The target is a DUF4440 domain-containing protein from Spirosoma.

Target sequence: MKTDVILDQDEVAIQQIFSQLATAWNTGDAVAFGQCLTKDCDYVTFTGQHIKGRQENQQIHHDLFNSWALKGSILHAGSEPPTIAFLSDAIALIHSTGTIQLRFQKKPPIDRLSIQTTVLIKTGDGWKVRAFHNCRVQKPGLFQRLLMAFKSK

Starting nanobody, numbered sequentially along the chain: QVQLVESGGGSVQAGGSLRLSCAASGTTGKFYSPGWFRQAPGKEREGVAALVVLFGGAYYADSVKGRFTVSLDNAKNTVYLQMNSLKPEDTALYYCAADKKKDNTPTPSNIIGYWGQGTQVTVSA

Backbone model:
Amino acid sequence: MKTDVILDQDEVAIQQIFSQLATAWNTGDAVAFGQCLTKDCDYVTFTGQHIKGRQENQQIHHDLFNSWALKGSILHAGSEPPTIAFLSDAIALIHSTGTIQLRFQKKPPIDRLSIQTTVLIKTGDGWKVRAFHNCRVQKPGLFQRLLMAFKSK
Amino acid sequence: QVQLVESGGGSVQAGGSLRLSCAASGTTGKFYSPGWFRQAPGKEREGVAALVVLFGGAYYADSVKGRFTVSLDNAKNTVYLQMNSLKPEDTALYYCAADKKKDNTPTPSNIIGYWGQGTQVTVSA
């Protein structure tokens, strides 16, 4: 059974990984972004592309951070804190939300919130992202809400 | 060699609609962040809409959100901008933009930005 001290230390370290990822995004630092990942990290993008490993992740994020649209973009964490479930002393399952604000937007686009499922493992170098899966939070439209109400009858 | 060609501009009354197209030719590999920007006379260039293919779909400038829709036809390598409820302040030269890798080798700065010639949109009161 983990003690409050043990949970606080690992929870803080995991939160620092997410802070480091956000800082890497916000400064366009693909190497720093990649250092948060294990060498064999499985990374699934919002559109379902499976990026395999740290090296491919660094290259893709480098390219994106230099694109006309994502250069100068800001990654914003969602208003609710991440949820952390320890599957063992060395494996954590995290759900978090966030959104990306592009340089030409005045406000974070909260209608484009994403949710992530993240698996971290505790390595000799600390906690690292082993798997990451991004998904857009979508709300049903008025027509879909009406359709669901009819089906509940 | 990649070429971006815009079309669909023109003159329209306030409240009207236009659909801009941007066709890409001579391209291999994936585009990163195809989209649109605009520039009115005497003003700075501003981003209008972007599709960030790997990271979440469509993004819009606050001034056009709800009125403009960007989309992509992958089969034709064509990006569209549907502009509804047009206002005089939307008057500008509209450019299509995209980024693409130079080649398949992993090198630093292996991405090139491409811009078209622009298509004029004029919205009269």

All structures and binding effects described here are computed predictions, not measurements.

The first mutant changes Y to F at position 32 in CDR1 and Y to R at position 59 in CDR2. The binder's Y32 rests against the target's D63, and its Y59 against the target's I100, L102 and R112. As far as predicted binding goes, the pair is detrimental, and no reliable pose emerges. Arginine may suit neither the two aliphatic side chains nor the like charge of R112, although the substitutions cannot be separated.

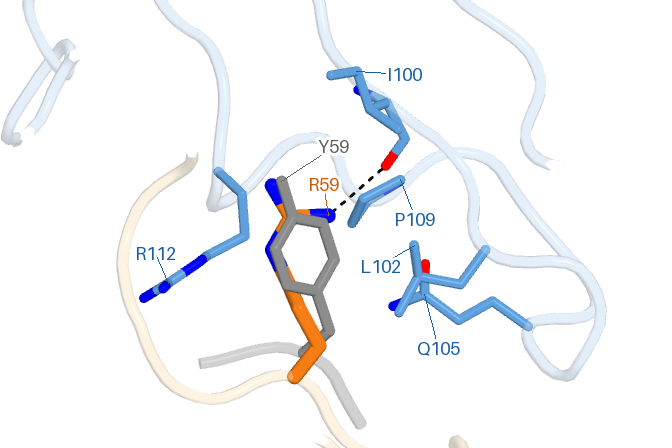
Y to R at binder position 59, with the old side chain gray, the new one orange and target residues, including I100, L102 and R112, blue. Here and below, any dashes link polar atoms that lie close in one sampled model; only those that persist from model to model count as bonds in the text.

The next mutant combines A to Y at position 50, where alanine touches the target's W68 and F104, with Y to D at position 59. Its computed affinity declines sharply, and its placement becomes uncertain. Tyrosine may crowd the target's rings, while aspartate would put a charge beside hydrophobic residues.

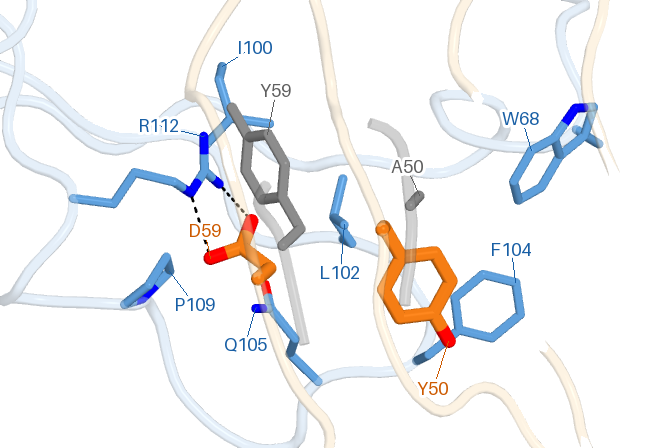
A to Y at position 50 and Y to D at position 59, near the target's W68, I100, L102 and F104.

F to W at position 55 enlarges a CDR2 ring that lies against the target's W25, Y43, T45, H61 and L64. According to the prediction, this mutant binds worse than the best design so far, still the starting one. Tryptophan keeps W25 and reaches I100 but loses the other partners, suggesting that the larger ring settles poorly in this version of the binder.

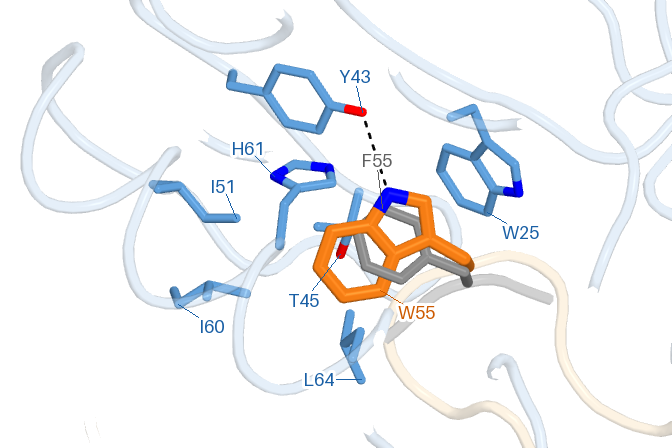
F to W at position 55, among the target's W25, Y43, T45, H61 and L64.

S to G at position 33 removes a CDR1 side chain that hydrogen-bonds to the target's S67, at a residue whose backbone bonds to the target's W68. For predicted binding, this is strongly detrimental, leaving no dependable pose. Glycine lacks the hydroxyl, and its flexibility may also loosen the backbone bond.

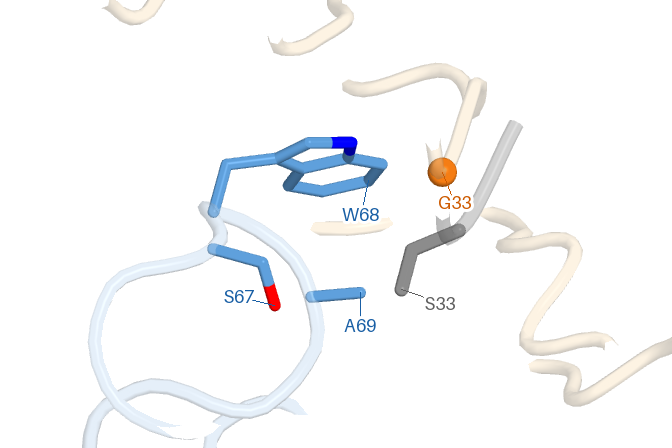
S to G at position 33, beside the target's S67, W68 and A69.

Another mutant joins S to G at position 33 with V to G at position 52 and N to R at position 110. The binder's V52 contacts the target's L70, while N110 in CDR3 only grazes the target's Q59 and D63. Modelled affinity falls steeply, and the complex is again uncertain. Glycine at position 33 has a similar effect alone, so little can be said about the other two.

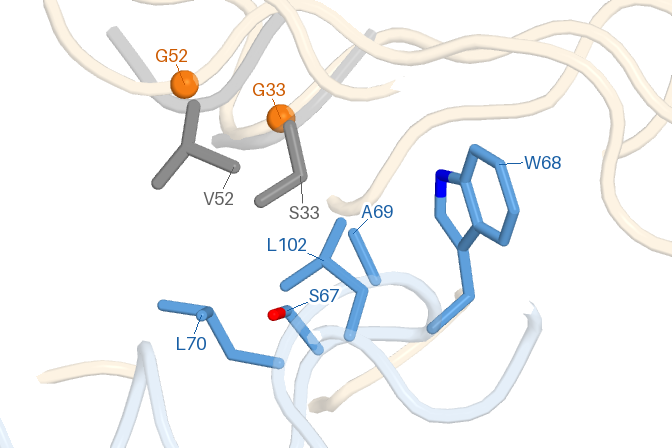
S to G at position 33 and V to G at position 52, overlaid near the target's S67, W68 and L70.

F to I at position 55 replaces the ring beside the target's W25 and Y43 with a branched aliphatic group. The mutant is predicted to bind about as well as the best design so far and is not kept. Isoleucine meets the target's W25, L70 and I100, so this hydrophobic pocket apparently accepts a nonaromatic side chain.

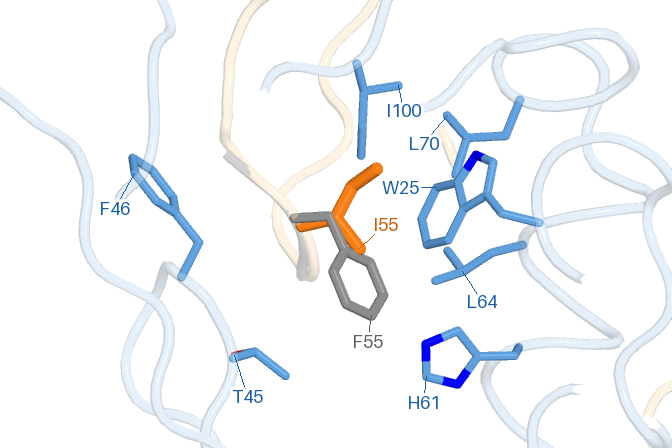
F to I at position 55, with the target's W25, L64, L70 and I100.

F to W at position 55 returns, together with D to R at position 103 and I to V at position 111, both in CDR3. The binder's D103 has no lasting target contact, and its I111 leans on the target's D63. The combination is highly detrimental to predicted binding and yields no trustworthy pose. Tryptophan alone costs less, which suggests that the CDR3 substitutions add to the loss.

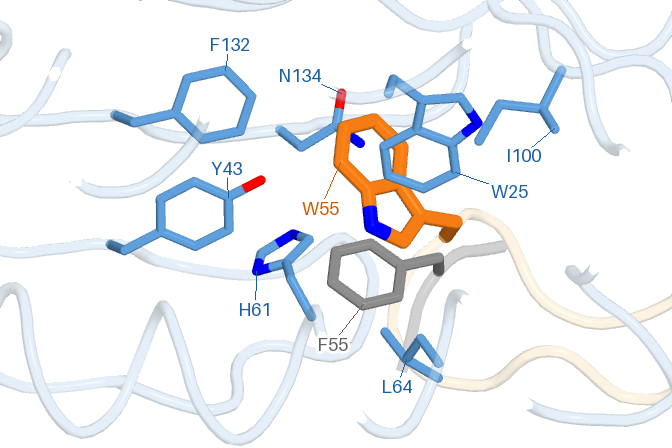
F to W at position 55, surrounded by the target's W25, Y43, L64 and I100.

K to D at position 30 reverses the charge of a CDR1 residue that makes no consistent contact with the target. Computed affinity improves, and this mutant becomes the best design so far. The aspartate has no steady partner either, so contacts do not explain the gain.

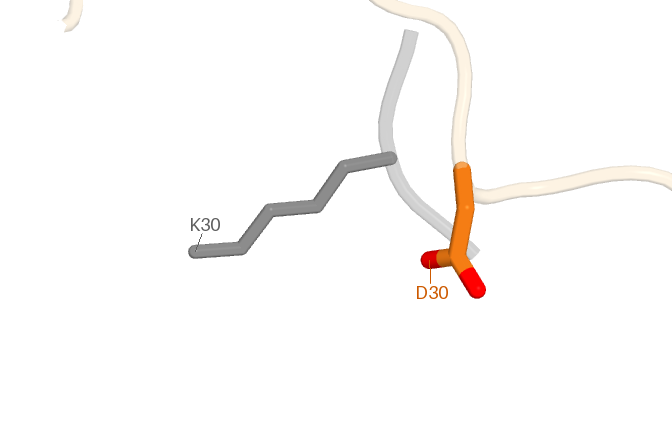
K to D at position 30 in an overlay, with no target residue near enough to draw.

With D30 in place, S to T at position 33 adds a methyl group to a residue now held by its backbone bond to the target's W68. According to the prediction, the mutant binds better than the best design so far, which it replaces. Threonine preserves that bond and touches the target's A69, while the binder's F55 gains the target's I100. Its branched side chain probably fills a small gap and steadies the backbone, as glycine could not.

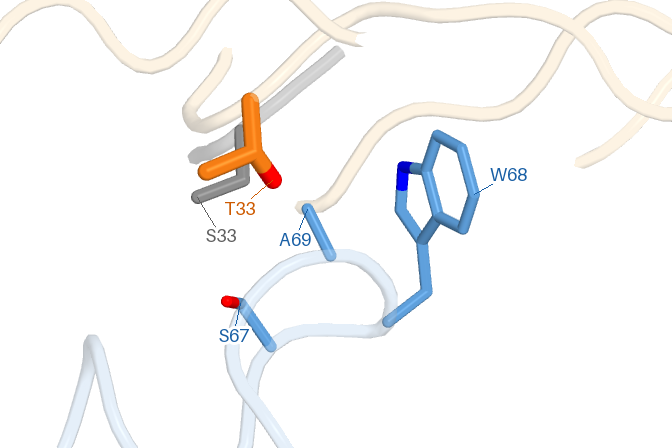
S to T at position 33, next to the target's S67, W68 and A69.

The next mutant changes G to M at position 35, F to D at position 55 and Y to D at position 59. The binder's G35 just brushes the target's W68, F55 sits among the target's W25, L64, L70 and I100, and Y59 covers the target's I100, L102, Q105 and P109. The set is severely detrimental to modelled binding, with no reliable pose. Burying two carboxylates against largely nonpolar surfaces is a plausible cause, and methionine may also be too bulky.

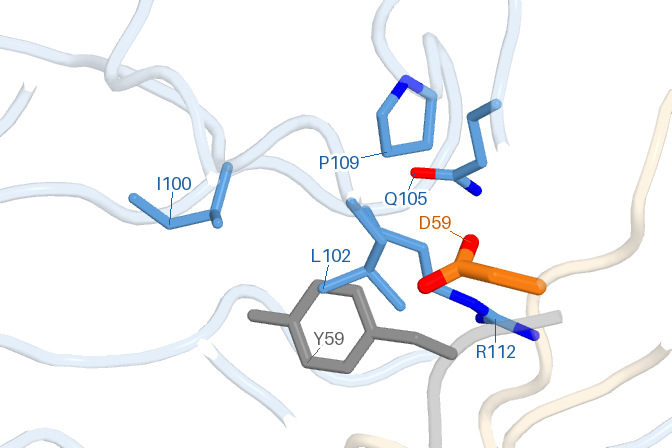
Y to D at position 59, facing the target's I100, L102, Q105 and P109.

Y to F at position 32 and F to W at position 55 now appear with G to Q at position 57 in CDR2. The binder's Y32 touches the target's D63, F55 occupies the pocket at the target's W25, and G57 has no stable contact. Predicted affinity improves, and all three are carried forward.

F32 adds the target's L64, W55 adds the target's F46, and Q57 lies against the target's F46, R112 and R136. The binder's L54 and P108 also gain backbone hydrogen bonds to the target's T47 and H62, respectively. The broader contact surface may account for the gain, but no single substitution can be credited. Since tryptophan alone was unfavorable in the starting design, its value seems to depend on its surroundings.

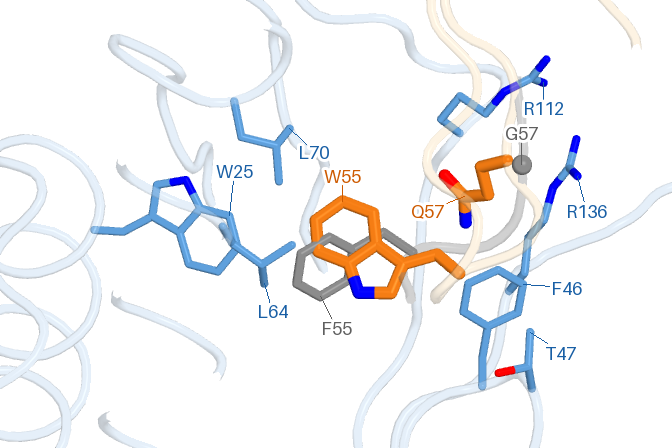
F to W at position 55 and G to Q at position 57, near the target's W25, F46, R112 and R136.

T to S at position 33 is then paired with G to Y at position 35. The binder's T33 contacts the target's S67 and A69 and bonds to W68, a residue that the binder's G35 hardly reaches. The mutant is predicted to bind far worse than the best design so far, and its pose is unresolved. Serine was tolerated earlier, so crowding by tyrosine is the likelier cause.

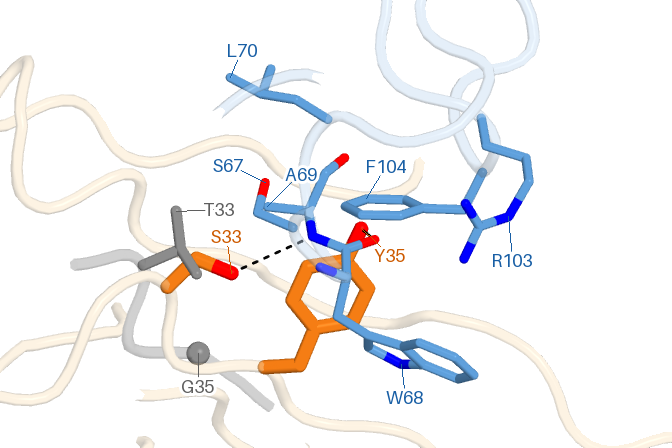
T to S at position 33 and G to Y at position 35, around the target's S67, W68 and A69.

I to V at position 111 shortens a side chain that now touches the target's D63, N66 and S67. As far as predicted binding goes, this is neutral, and isoleucine stays. Valine retains D63 and N66. Elsewhere, the binder's K101 gains contact with the target's D63, while L54 loses the target's L64 and P108 its bond to the target's H62. This polar edge seems tolerant of a slightly smaller side chain.

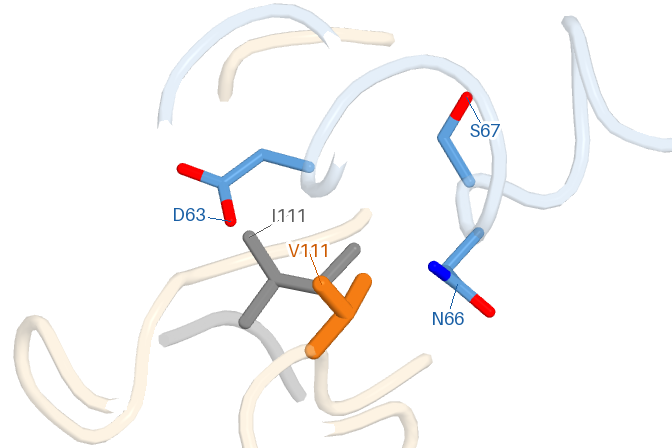
I to V at position 111, alongside the target's D63, N66 and S67.

P to M at position 108 replaces a CDR3 residue with backbone hydrogen bonds to the target's Q59 and H62. Computed affinity holds steady, and proline is retained. Methionine keeps only the H62 bond, while the binder's L54 gains the target's Q49 and W55 loses the target's I100. These small shifts may offset one another.

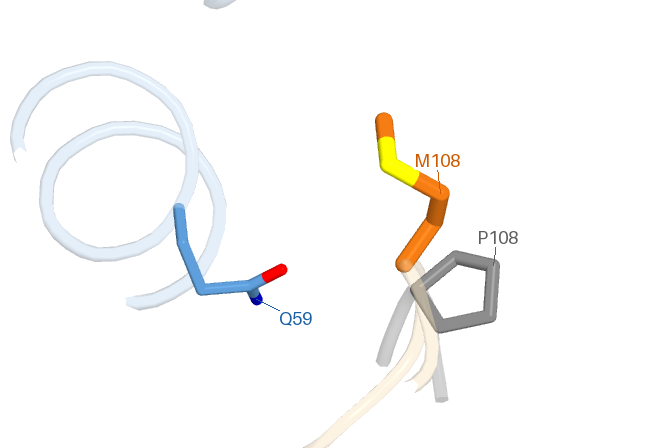
P to M at position 108, by the target's Q59.

Another CDR3 mutant changes K to L at position 100, which has no persistent target contact, and N to G at position 110, which skims the target's Q59 and D63. According to the prediction, it binds better than the best design so far, and both substitutions are kept.

The binder's L100 remains without a steady partner, but G110 forms a backbone hydrogen bond to the target's D63. The binder's A97 gains a backbone bond to the target's W68, and P108 trades its H62 bond for contact with the target's E56 and Q59. Glycine may let the loop settle closer to this helix, though leucine could contribute indirectly.

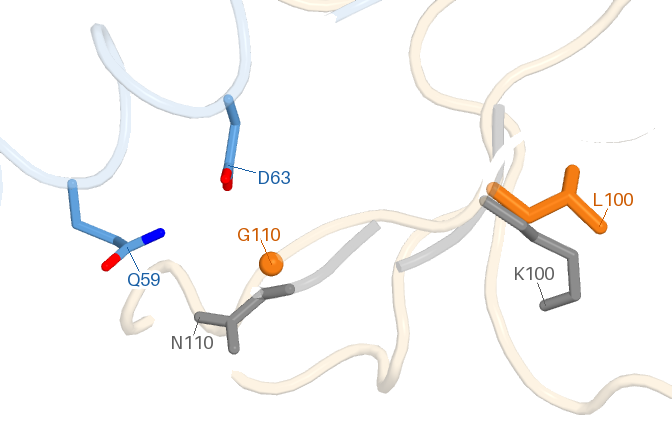
K to L at position 100 and N to G at position 110, with the target's Q59 and D63.

D to S at position 99 is combined with I to T at position 112. The binder's D99 touches the target's S67 and hydrogen-bonds to the backbone of the target's W68, whereas I112 makes no regular contact. The pair is neutral for predicted binding and is not adopted. Serine preserves both interactions and threonine adds none, suggesting that position 99 needs a hydrogen-bonding group more than a charge.

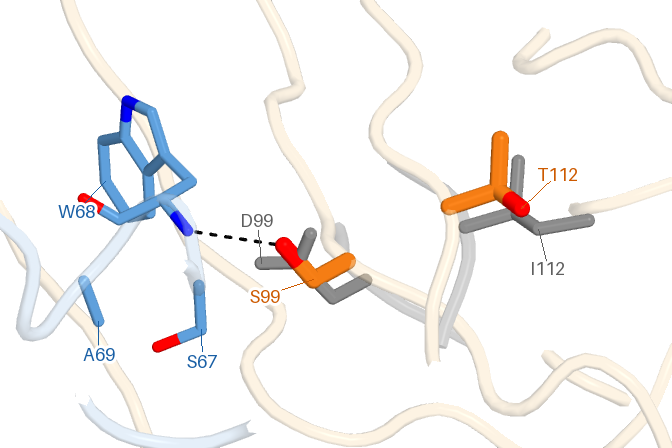
D to S at position 99 and I to T at position 112, with the target's S67, W68 and A69.

The best design overall carries D30, F32, T33, W55, Q57, L100 and G110. It is predicted to bind far better than the starting nanobody, with a confidently modelled interface.

Final sequence: QVQLVESGGGSVQAGGSLRLSCAASGTTGDFFTPGWFRQAPGKEREGVAALVVLWGQAYYADSVKGRFTVSLDNAKNTVYLQMNSLKPEDTALYYCAADLKKDNTPTPSGIIGYWGQGTQVTVSA

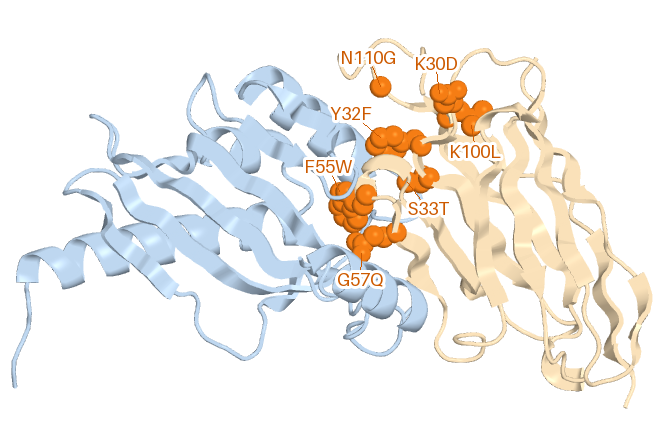
The final complex, with the target pale blue, the binder pale orange and side chains that differ from the start as orange spheres.

Against this target, the predictions favor a hydrophobic core supplied by CDR2. Binder position 55 fills the pocket around the target's W25, L64, L70 and I100: phenylalanine and isoleucine both serve, and tryptophan is favored only in combination with F32 and Q57. The binder's V52 and L54 flank it, Q57 extends over the target's F46, R112 and R136, and Y59 covers the target's L102 and P109. Backbone bonds from binder positions 54, 58 and 60 and a salt bridge from framework K65 to the target's D111 complete this side.

The target's loop from S67 to A69 favors small hydrogen-bonding partners, with threonine at binder position 33 and aspartate or serine at 99. Along the target's helix around D63, the favored design places phenylalanine at binder position 32, glycine at 110 and a branched aliphatic residue at 111. Away from the contacts, aspartate is preferred to lysine at binder position 30. The predictions argue against glycine at position 33 and, less firmly because they appear only in combinations, against charges at 55 or 59 and bulky side chains at 35 or 50.